# Reading the interface between an antibody Fv and an S-type pyocin family protein

The starting design is an antibody Fv that sits across helices and neighbouring loops of an S-type pyocin family protein from Caulobacteraceae.

Target sequence: MLTASRRETVDDKIARLYQRNGADFGAGSAEDYLDKVTAFTAKPPRDAETVKRPNGDTLIYQASTNTFAVVARDGTPRTMFKPTTGADYWAEQKTAAPRFGQRRQSTPTAG

Starting design: VH: QVQLVQSGAEVKKPGASVKVSCKASGYDFDQLNINWMRQAPGQGLEWMGWIIKAFGSATYADKFQGRVTFTLDTSISTAYMELSRLRSDDTAVYYCARYGRIGGSLMAYWGQGTLVTVSS VL: DVVMTQSPLSLPVTLGQPASISCRSSQSLLLKKGDNALHWYLQKPGQSPQLLIYLASNRASGVPDRFSGSGSGTDFTLKISRVEAEDVGVYYCMQVLFTPRTFGQGTKLEIK

Computed backbone of the complex, before any changes:
Amino acid sequence: MLTASRRETVDDKIARLYQRNGADFGAGSAEDYLDKVTAFTAKPPRDAETVKRPNGDTLIYQASTNTFAVVARDGTPRTMFKPTTGADYWAEQKTAAPRFGQRRQSTPTAG
Amino acid sequence: QVQLVQSGAEVKKPGASVKVSCKASGYDFDQLNINWMRQAPGQGLEWMGWIIKAFGSATYADKFQGRVTFTLDTSISTAYMELSRLRSDDTAVYYCARYGRIGGSLMAYWGQGTLVTVSS
Amino acid sequence: DVVMTQSPLSLPVTLGQPASISCRSSQSLLLKKGDNALHWYLQKPGQSPQLLIYLASNRASGVPDRFSGSGSGTDFTLKISRVEAEDVGVYYCMQVLFTPRTFGQGTKLEIK
Repeated sequence: MLTASRRETVDDKIARLYQRNGADFGAGSAEDYLDKVTAFTAKPPRDAETVKRPNGDTLIYQASTNTFAVVARDGTPRTMFKPTTGADYWAEQKTAAPRFGQRRQSTPTAG
Repeated sequence: QVQLVQSGAEVKKPGASVKVSCKASGYDFDQLNINWMRQAPGQGLEWMGWIIKAFGSATYADKFQGRVTFTLDTSISTAYMELSRLRSDDTAVYYCARYGRIGGSLMAYWGQGTLVTVSS
Repeated sequence: DVVMTQSPLSLPVTLGQPASISCRSSQSLLLKKGDNALHWYLQKPGQSPQLLIYLASNRASGVPDRFSGSGSGTDFTLKISRVEAEDVGVYYCMQVLFTPRTFGQGTKLEIK
């Protein structure tokens, strides 16, 4: 929650991300979760697809593990989770991304 | 083998500052996220805060806000905790700690502790 | 702050007998897939704390199987099926979901 005079602290964000997403990756602590996000986003797997938004965020999806992540231009992790709709979620992100960054990624070919 | 080695014991007067170092060694240095705890003599454990490299920021428990600073020197894999305006009730063993993994199991690595004694 | 309350605070046990330590959290520690953000530590005399159990029920590497953890939400238990001499020390529960991280008061286990 963000009010006009108040911003979510880094710690509030970490707690929310860990509570929502940590179990998807077997994370034993918020730090463990963030380490996993950093490892995934700093060196994306070779089979992962990436798309860049106009604001500089990079979206990353690895179909083989159903792993979706977003990282800011400066390397700050924004989120990582396993979407319930899998590849359909990724397709939606790519379809919506012309407003955000799809021009950096080539359009996926059929197959 | 992951190891955290802390600087030696310190004796300080009230009003002074102390800076404790925590050097990490071993594999798995992609992240240097360090928690700081303390334990007064005969007392339980108290979390002071943490520093997270990915966010370039530190969080301090409210009790220590304004008196403690955490820093990282990633070039030498060392974290620092500096506590200022020391009082006699800051006498404690100070610990650095981080989590890691062995074969998929979570591990906690704690430094050996640094006794800081504050006395007139 | 999330308050962690341990019971008992002092636990004298006969060698070879079971022991049980309770930990209650003022906030739910339940995570999305049923894990709980609760760790158990043992601090042996003169040593740094060592992780015994993570996420309420998982033994850390090298921890004997006589240690087990259970519970969910706000109520957690650490059990030792047969206490051995090397189990002497102070046991702490720690919640690892909310900032600030918080510990229980500690349970001092002694051989009587």

Structures and outcomes are computed rather than measured, with each ranking based on how a predicted interface is rated. HC and LC mark the antibody's heavy and light chains, each numbered sequentially.

The heavy chain meets an acidic helical face formed by target Glu31, Asp32 and Asp35, while its CDR-H2 loop covers a hydrophobic patch around target Val10, Ile14 and Leu34. The light chain lies mainly against the target stretch from Tyr18 to Gly28. Each candidate is made from, and compared with, the best design so far.

## Packing against the target helices

The first candidate carries HC Ile52Phe, at a CDR-H2 position where isoleucine rests against target Leu34. It ranks far lower than the start and is set aside. No reliable binding pose emerges, so its contacts cannot be read. Both residues are hydrophobic, which suggests that the rigid, larger ring is a poor fit for the space.

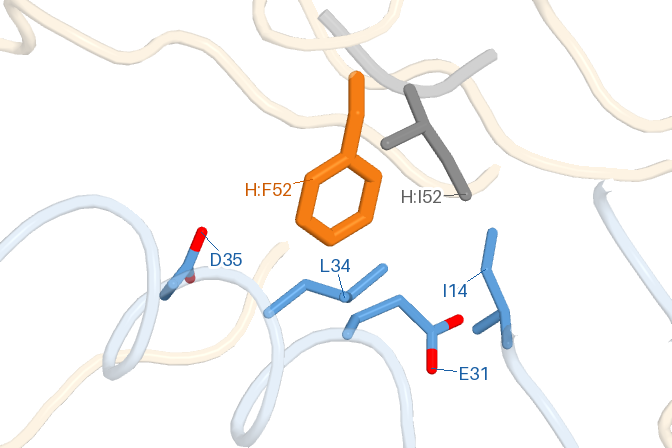
HC Ile52Phe with target Ile14, Glu31, Leu34 and Asp35, showing the old side chain in gray, the new one in orange and target residues in blue. Here and below, any dashes link polar atoms that lie close in one sampled model; only those that persist from model to model count as bonds in the text.

LC Leu31Asn changes a CDR-L1 leucine that lies against target Tyr18 and Gln19. This candidate also ranks far lower, and the leucine stays. The antibody can no longer be placed with confidence. Asparagine is close to leucine in size, but its polar amide probably makes a poor substitute for a hydrocarbon surface beside the tyrosine ring.

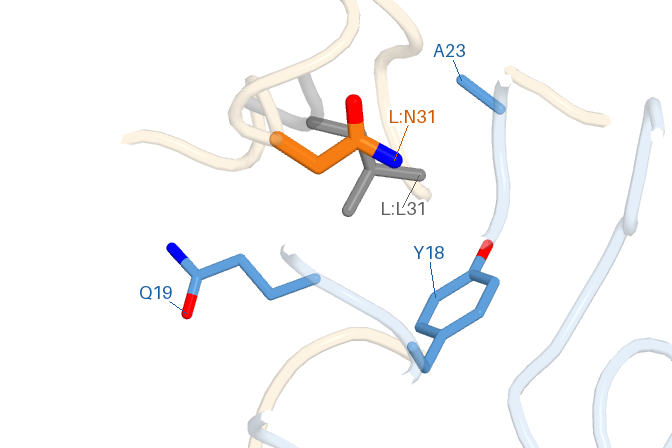
LC Leu31Asn beside target Tyr18, Gln19 and Ala23.

In CDR-H3, HC Tyr99Arg replaces a ring that touches target Ser29 and Glu31. The result ranks far lower, leaving the starting design in place. Its pose is uncertain. A positive charge looks attractive near glutamate, but this site may depend on the flat packing surface of tyrosine, which a flexible arginine would not reproduce.

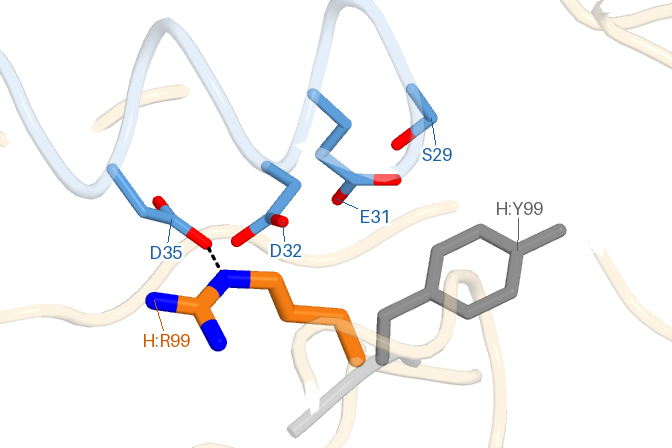
HC Tyr99Arg with target Ser29, Glu31, Asp32 and Asp35.

## The heavy-chain periphery

HC Gly56Arg adds a side chain at a CDR-H2 position that has no consistent contact with the target. The candidate ranks far higher and becomes the best design so far. The arginine packs against target Asp74, forms a salt bridge with it, and hydrogen-bonds to both its backbone and target Thr76. Nearby, HC Phe55 gains contact with target Lys13, while HC Ile52 loses target Leu34. The likely benefit is that a long, charged side chain engages a loop that glycine cannot reach.

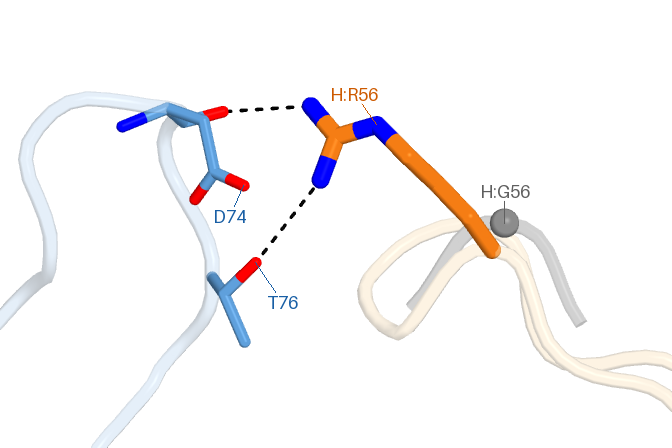
HC Gly56Arg with target Asp74 and Thr76.

HC Phe29Ser alters a CDR-H1 residue that makes no persistent contact with the target. It ranks higher and is carried forward alongside HC Arg56. Serine makes no steady contact either, so the contacts do not explain the gain. An effect on the shape of the loop is possible.

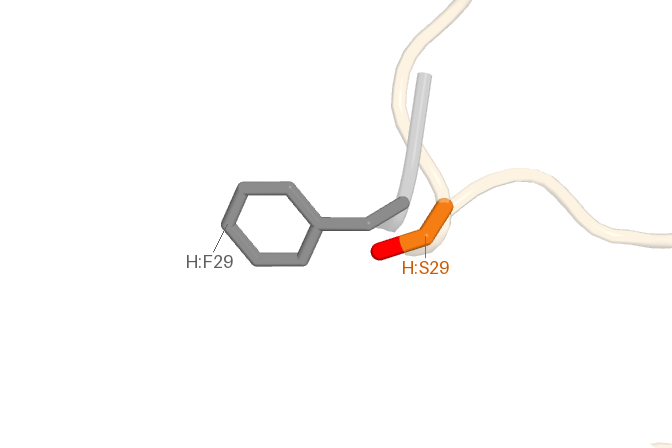
HC Phe29Ser, with no target residue near enough to be drawn.

## Around target Glu31 and Asp32

HC Asn35Gly removes a CDR-H1 side chain that hydrogen-bonds to target Glu31. The candidate falls far lower in the ranking, so asparagine is retained. The prediction gives no dependable pose. Losing the amide plausibly deprives the glutamate of a partner, and glycine may also leave a cavity or loosen the backbone.

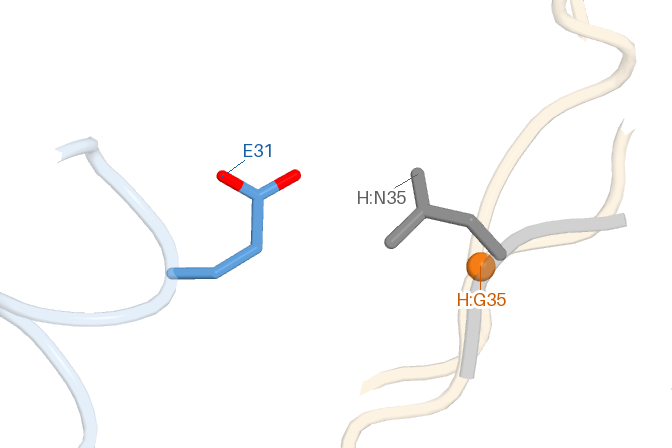
HC Asn35Gly beside target Glu31.

HC Leu106Ala shortens a CDR-H3 side chain that sits against target Gly28 and Asp32. It ranks far lower and is dropped. Again the pose is unresolved. Because glycine has no side chain, a partner can approach the target backbone closely here, and alanine is probably too short to do so.

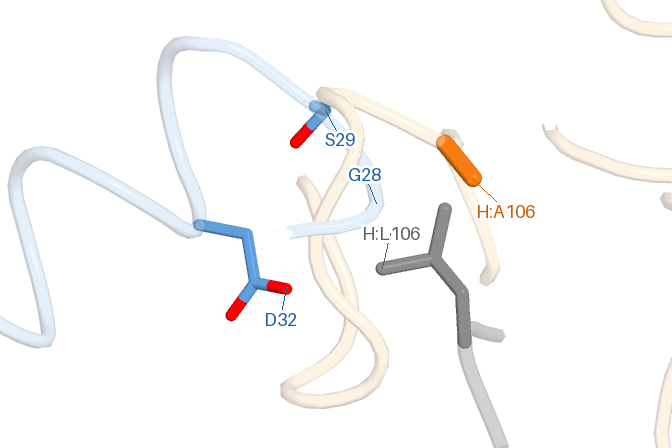
HC Leu106Ala laid onto the earlier design's pose, with target Gly28, Ser29 and Asp32.

## The hydrophobic patch under CDR-H2

HC Ile52Arg revisits the isoleucine that, in the best design so far, touches target Ile14. This candidate ranks lower and is not kept. Arginine preserves that contact and adds a salt bridge to target Asp11, but the light chain loses contacts with target Arg20 and Gly28. Together with the phenylalanine result, this suggests a site suited to a compact side chain, where flexible arginine is easier to accommodate than a ring. A new salt bridge does not guarantee a better interface.

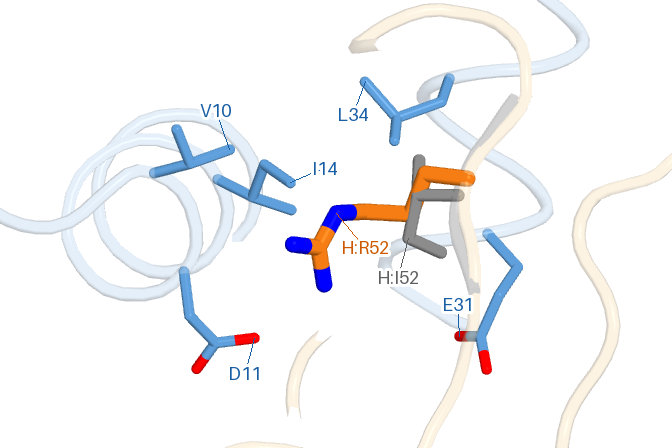
HC Ile52Arg among target Val10, Asp11, Ile14, Glu31 and Leu34.

HC Phe55Asp replaces a ring that contacts target Val10, Lys13, Ile14, Leu34, Thr76 and Pro77. The ranking is far lower, and phenylalanine remains. No trustworthy pose is found. Aspartate would leave much of this largely nonpolar pocket empty, and burying its charge there is likely to be costly.

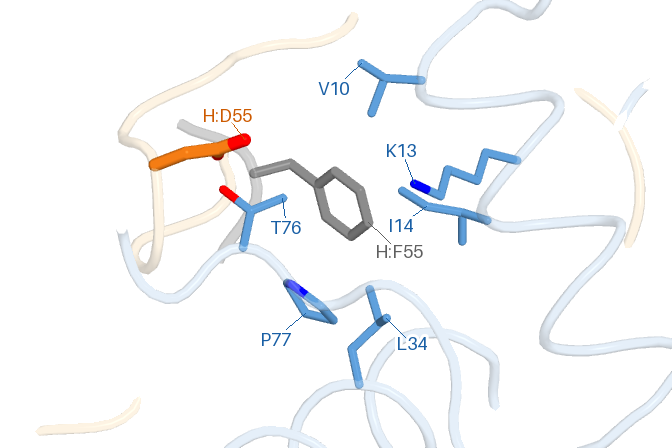
HC Phe55Asp laid onto the earlier design's pose, with target Val10, Lys13, Ile14, Leu34, Thr76 and Pro77.

HC Phe55Ile exchanges the same ring, in the same pocket, for a branched hydrocarbon. It too ranks far lower and is discarded. Isoleucine touches only target Leu2 and Ile14, and both HC Trp50 and LC Thr99 lose hydrogen bonds to target Asp11. The two substitutions together imply that hydrophobicity alone is insufficient, and that the pocket needs the reach and shape of the ring.

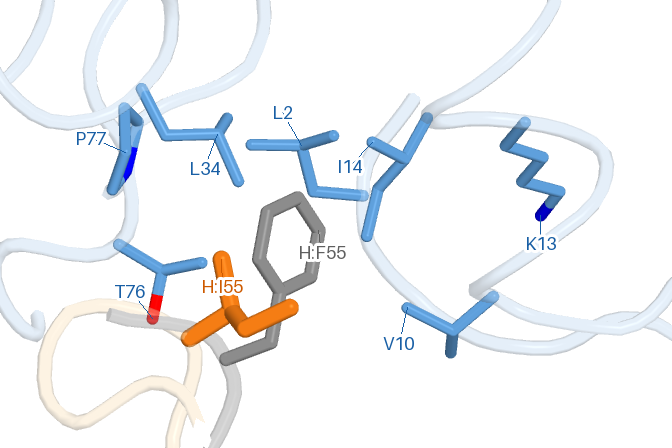
HC Phe55Ile with target Leu2, Val10, Lys13, Ile14, Leu34, Thr76 and Pro77.

## The CDR3 loops

HC Arg101Lys changes a CDR-H3 residue that forms a salt bridge with target Asp32 and a hydrogen bond to the backbone of target Gly26, close to the like charge of target Lys36. The candidate ranks about the same, so arginine stays. Lysine reproduces both interactions and has the same positive neighbour. Either long, basic side chain seems able to do this job.

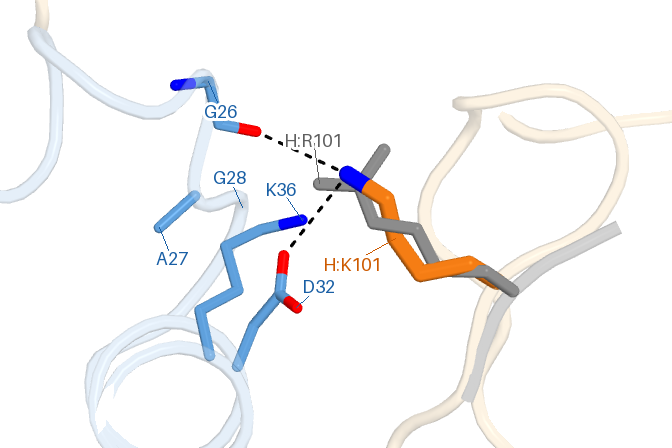
HC Arg101Lys with target Gly26, Ala27, Gly28, Asp32 and Lys36.

LC Val96Trp enlarges a CDR-L3 residue that has no regular contact with the target. It ranks lower, and valine is kept. Tryptophan reaches target Tyr18 and Ser29, and LC Arg101 gains a salt bridge to target Glu31. However, the backbones of LC Leu30 and LC Lys32 lose hydrogen bonds to target Gln19. The bulky ring may make its contacts at the price of shifting CDR-L1.

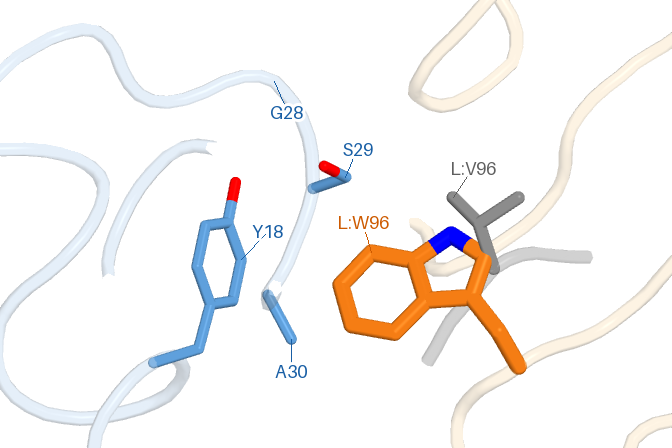
LC Val96Trp with target Tyr18, Gly28, Ser29 and Ala30.

Also in CDR-L3, LC Thr99His replaces a threonine that touches and hydrogen-bonds to target Asp11. The ranking is essentially unchanged, and the substitution is not adopted. Histidine makes the same kinds of contact, with some gains and losses elsewhere. A hydrogen-bond donor may matter more here than its exact shape.

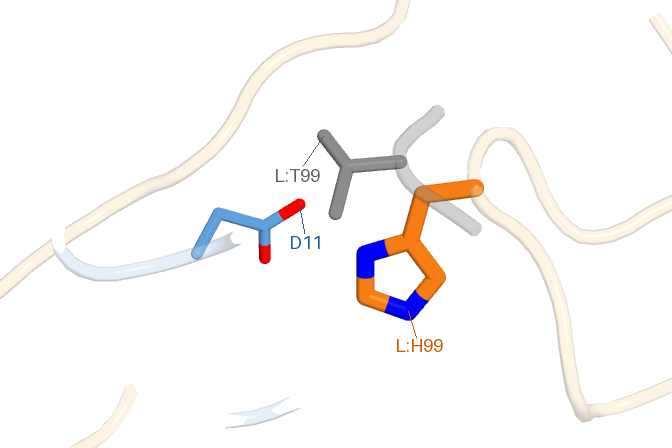
LC Thr99His beside target Asp11.

## The rim near target Pro77

HC Ala54Gln lengthens a CDR-H2 side chain that rests on target Pro77. This candidate ranks higher and becomes the best design so far. Glutamine keeps the proline contact, packs against target Leu34, and hydrogen-bonds to that residue's backbone and to target Asp35 and Thr38. It probably helps by spanning the gap to the helix with an amide that can both donate and accept hydrogen bonds.

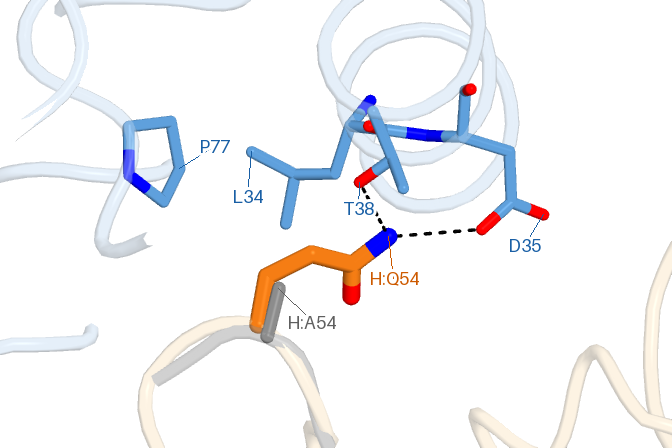
HC Ala54Gln with target Leu34, Asp35, Thr38 and Pro77.

## The whole interface

The best design overall carries HC Phe29Ser/Ala54Gln/Gly56Arg. It ranks far higher than the start, and its interface is predicted with confidence.

Final design: VH: QVQLVQSGAEVKKPGASVKVSCKASGYDSDQLNINWMRQAPGQGLEWMGWIIKQFRSATYADKFQGRVTFTLDTSISTAYMELSRLRSDDTAVYYCARYGRIGGSLMAYWGQGTLVTVSS VL: DVVMTQSPLSLPVTLGQPASISCRSSQSLLLKKGDNALHWYLQKPGQSPQLLIYLASNRASGVPDRFSGSGSGTDFTLKISRVEAEDVGVYYCMQVLFTPRTFGQGTKLEIK

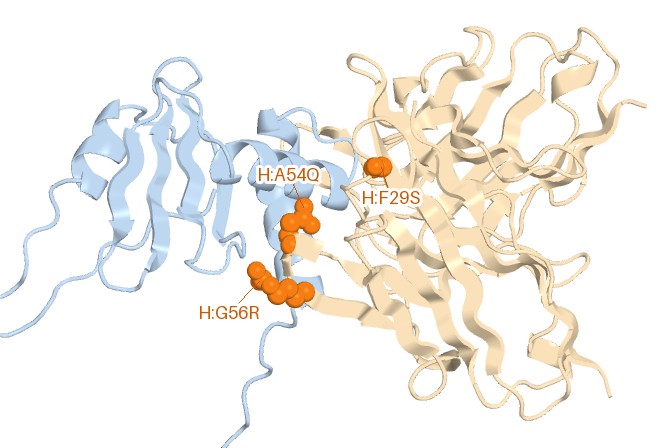
The final complex, with the target in pale blue, the antibody in pale orange and the side chains of HC Phe29Ser/Ala54Gln/Gly56Arg as orange spheres.

The predictions favor a closely fitted hydrophobic centre, with an aromatic ring at HC 55 and a compact aliphatic residue at HC 52 against the patch around target Ile14. At its rim they favor long polar side chains: glutamine at HC 54 for target Asp35 and Thr38, and arginine at HC 56 for target Asp74. Serine is preferred to phenylalanine at HC 29, for no evident reason in the contacts.

They also favor keeping HC Asn35 and HC Tyr99 at target Glu31, HC Leu106 over target Gly28, and LC Leu31 against target Tyr18. There is some freedom where the interaction survives, with arginine or lysine at HC 101 and threonine or histidine at LC 99. The changes to avoid are shrinking the packing residues, making them polar or charged merely because the target is acidic nearby, and adding bulk at HC 52 or LC 96.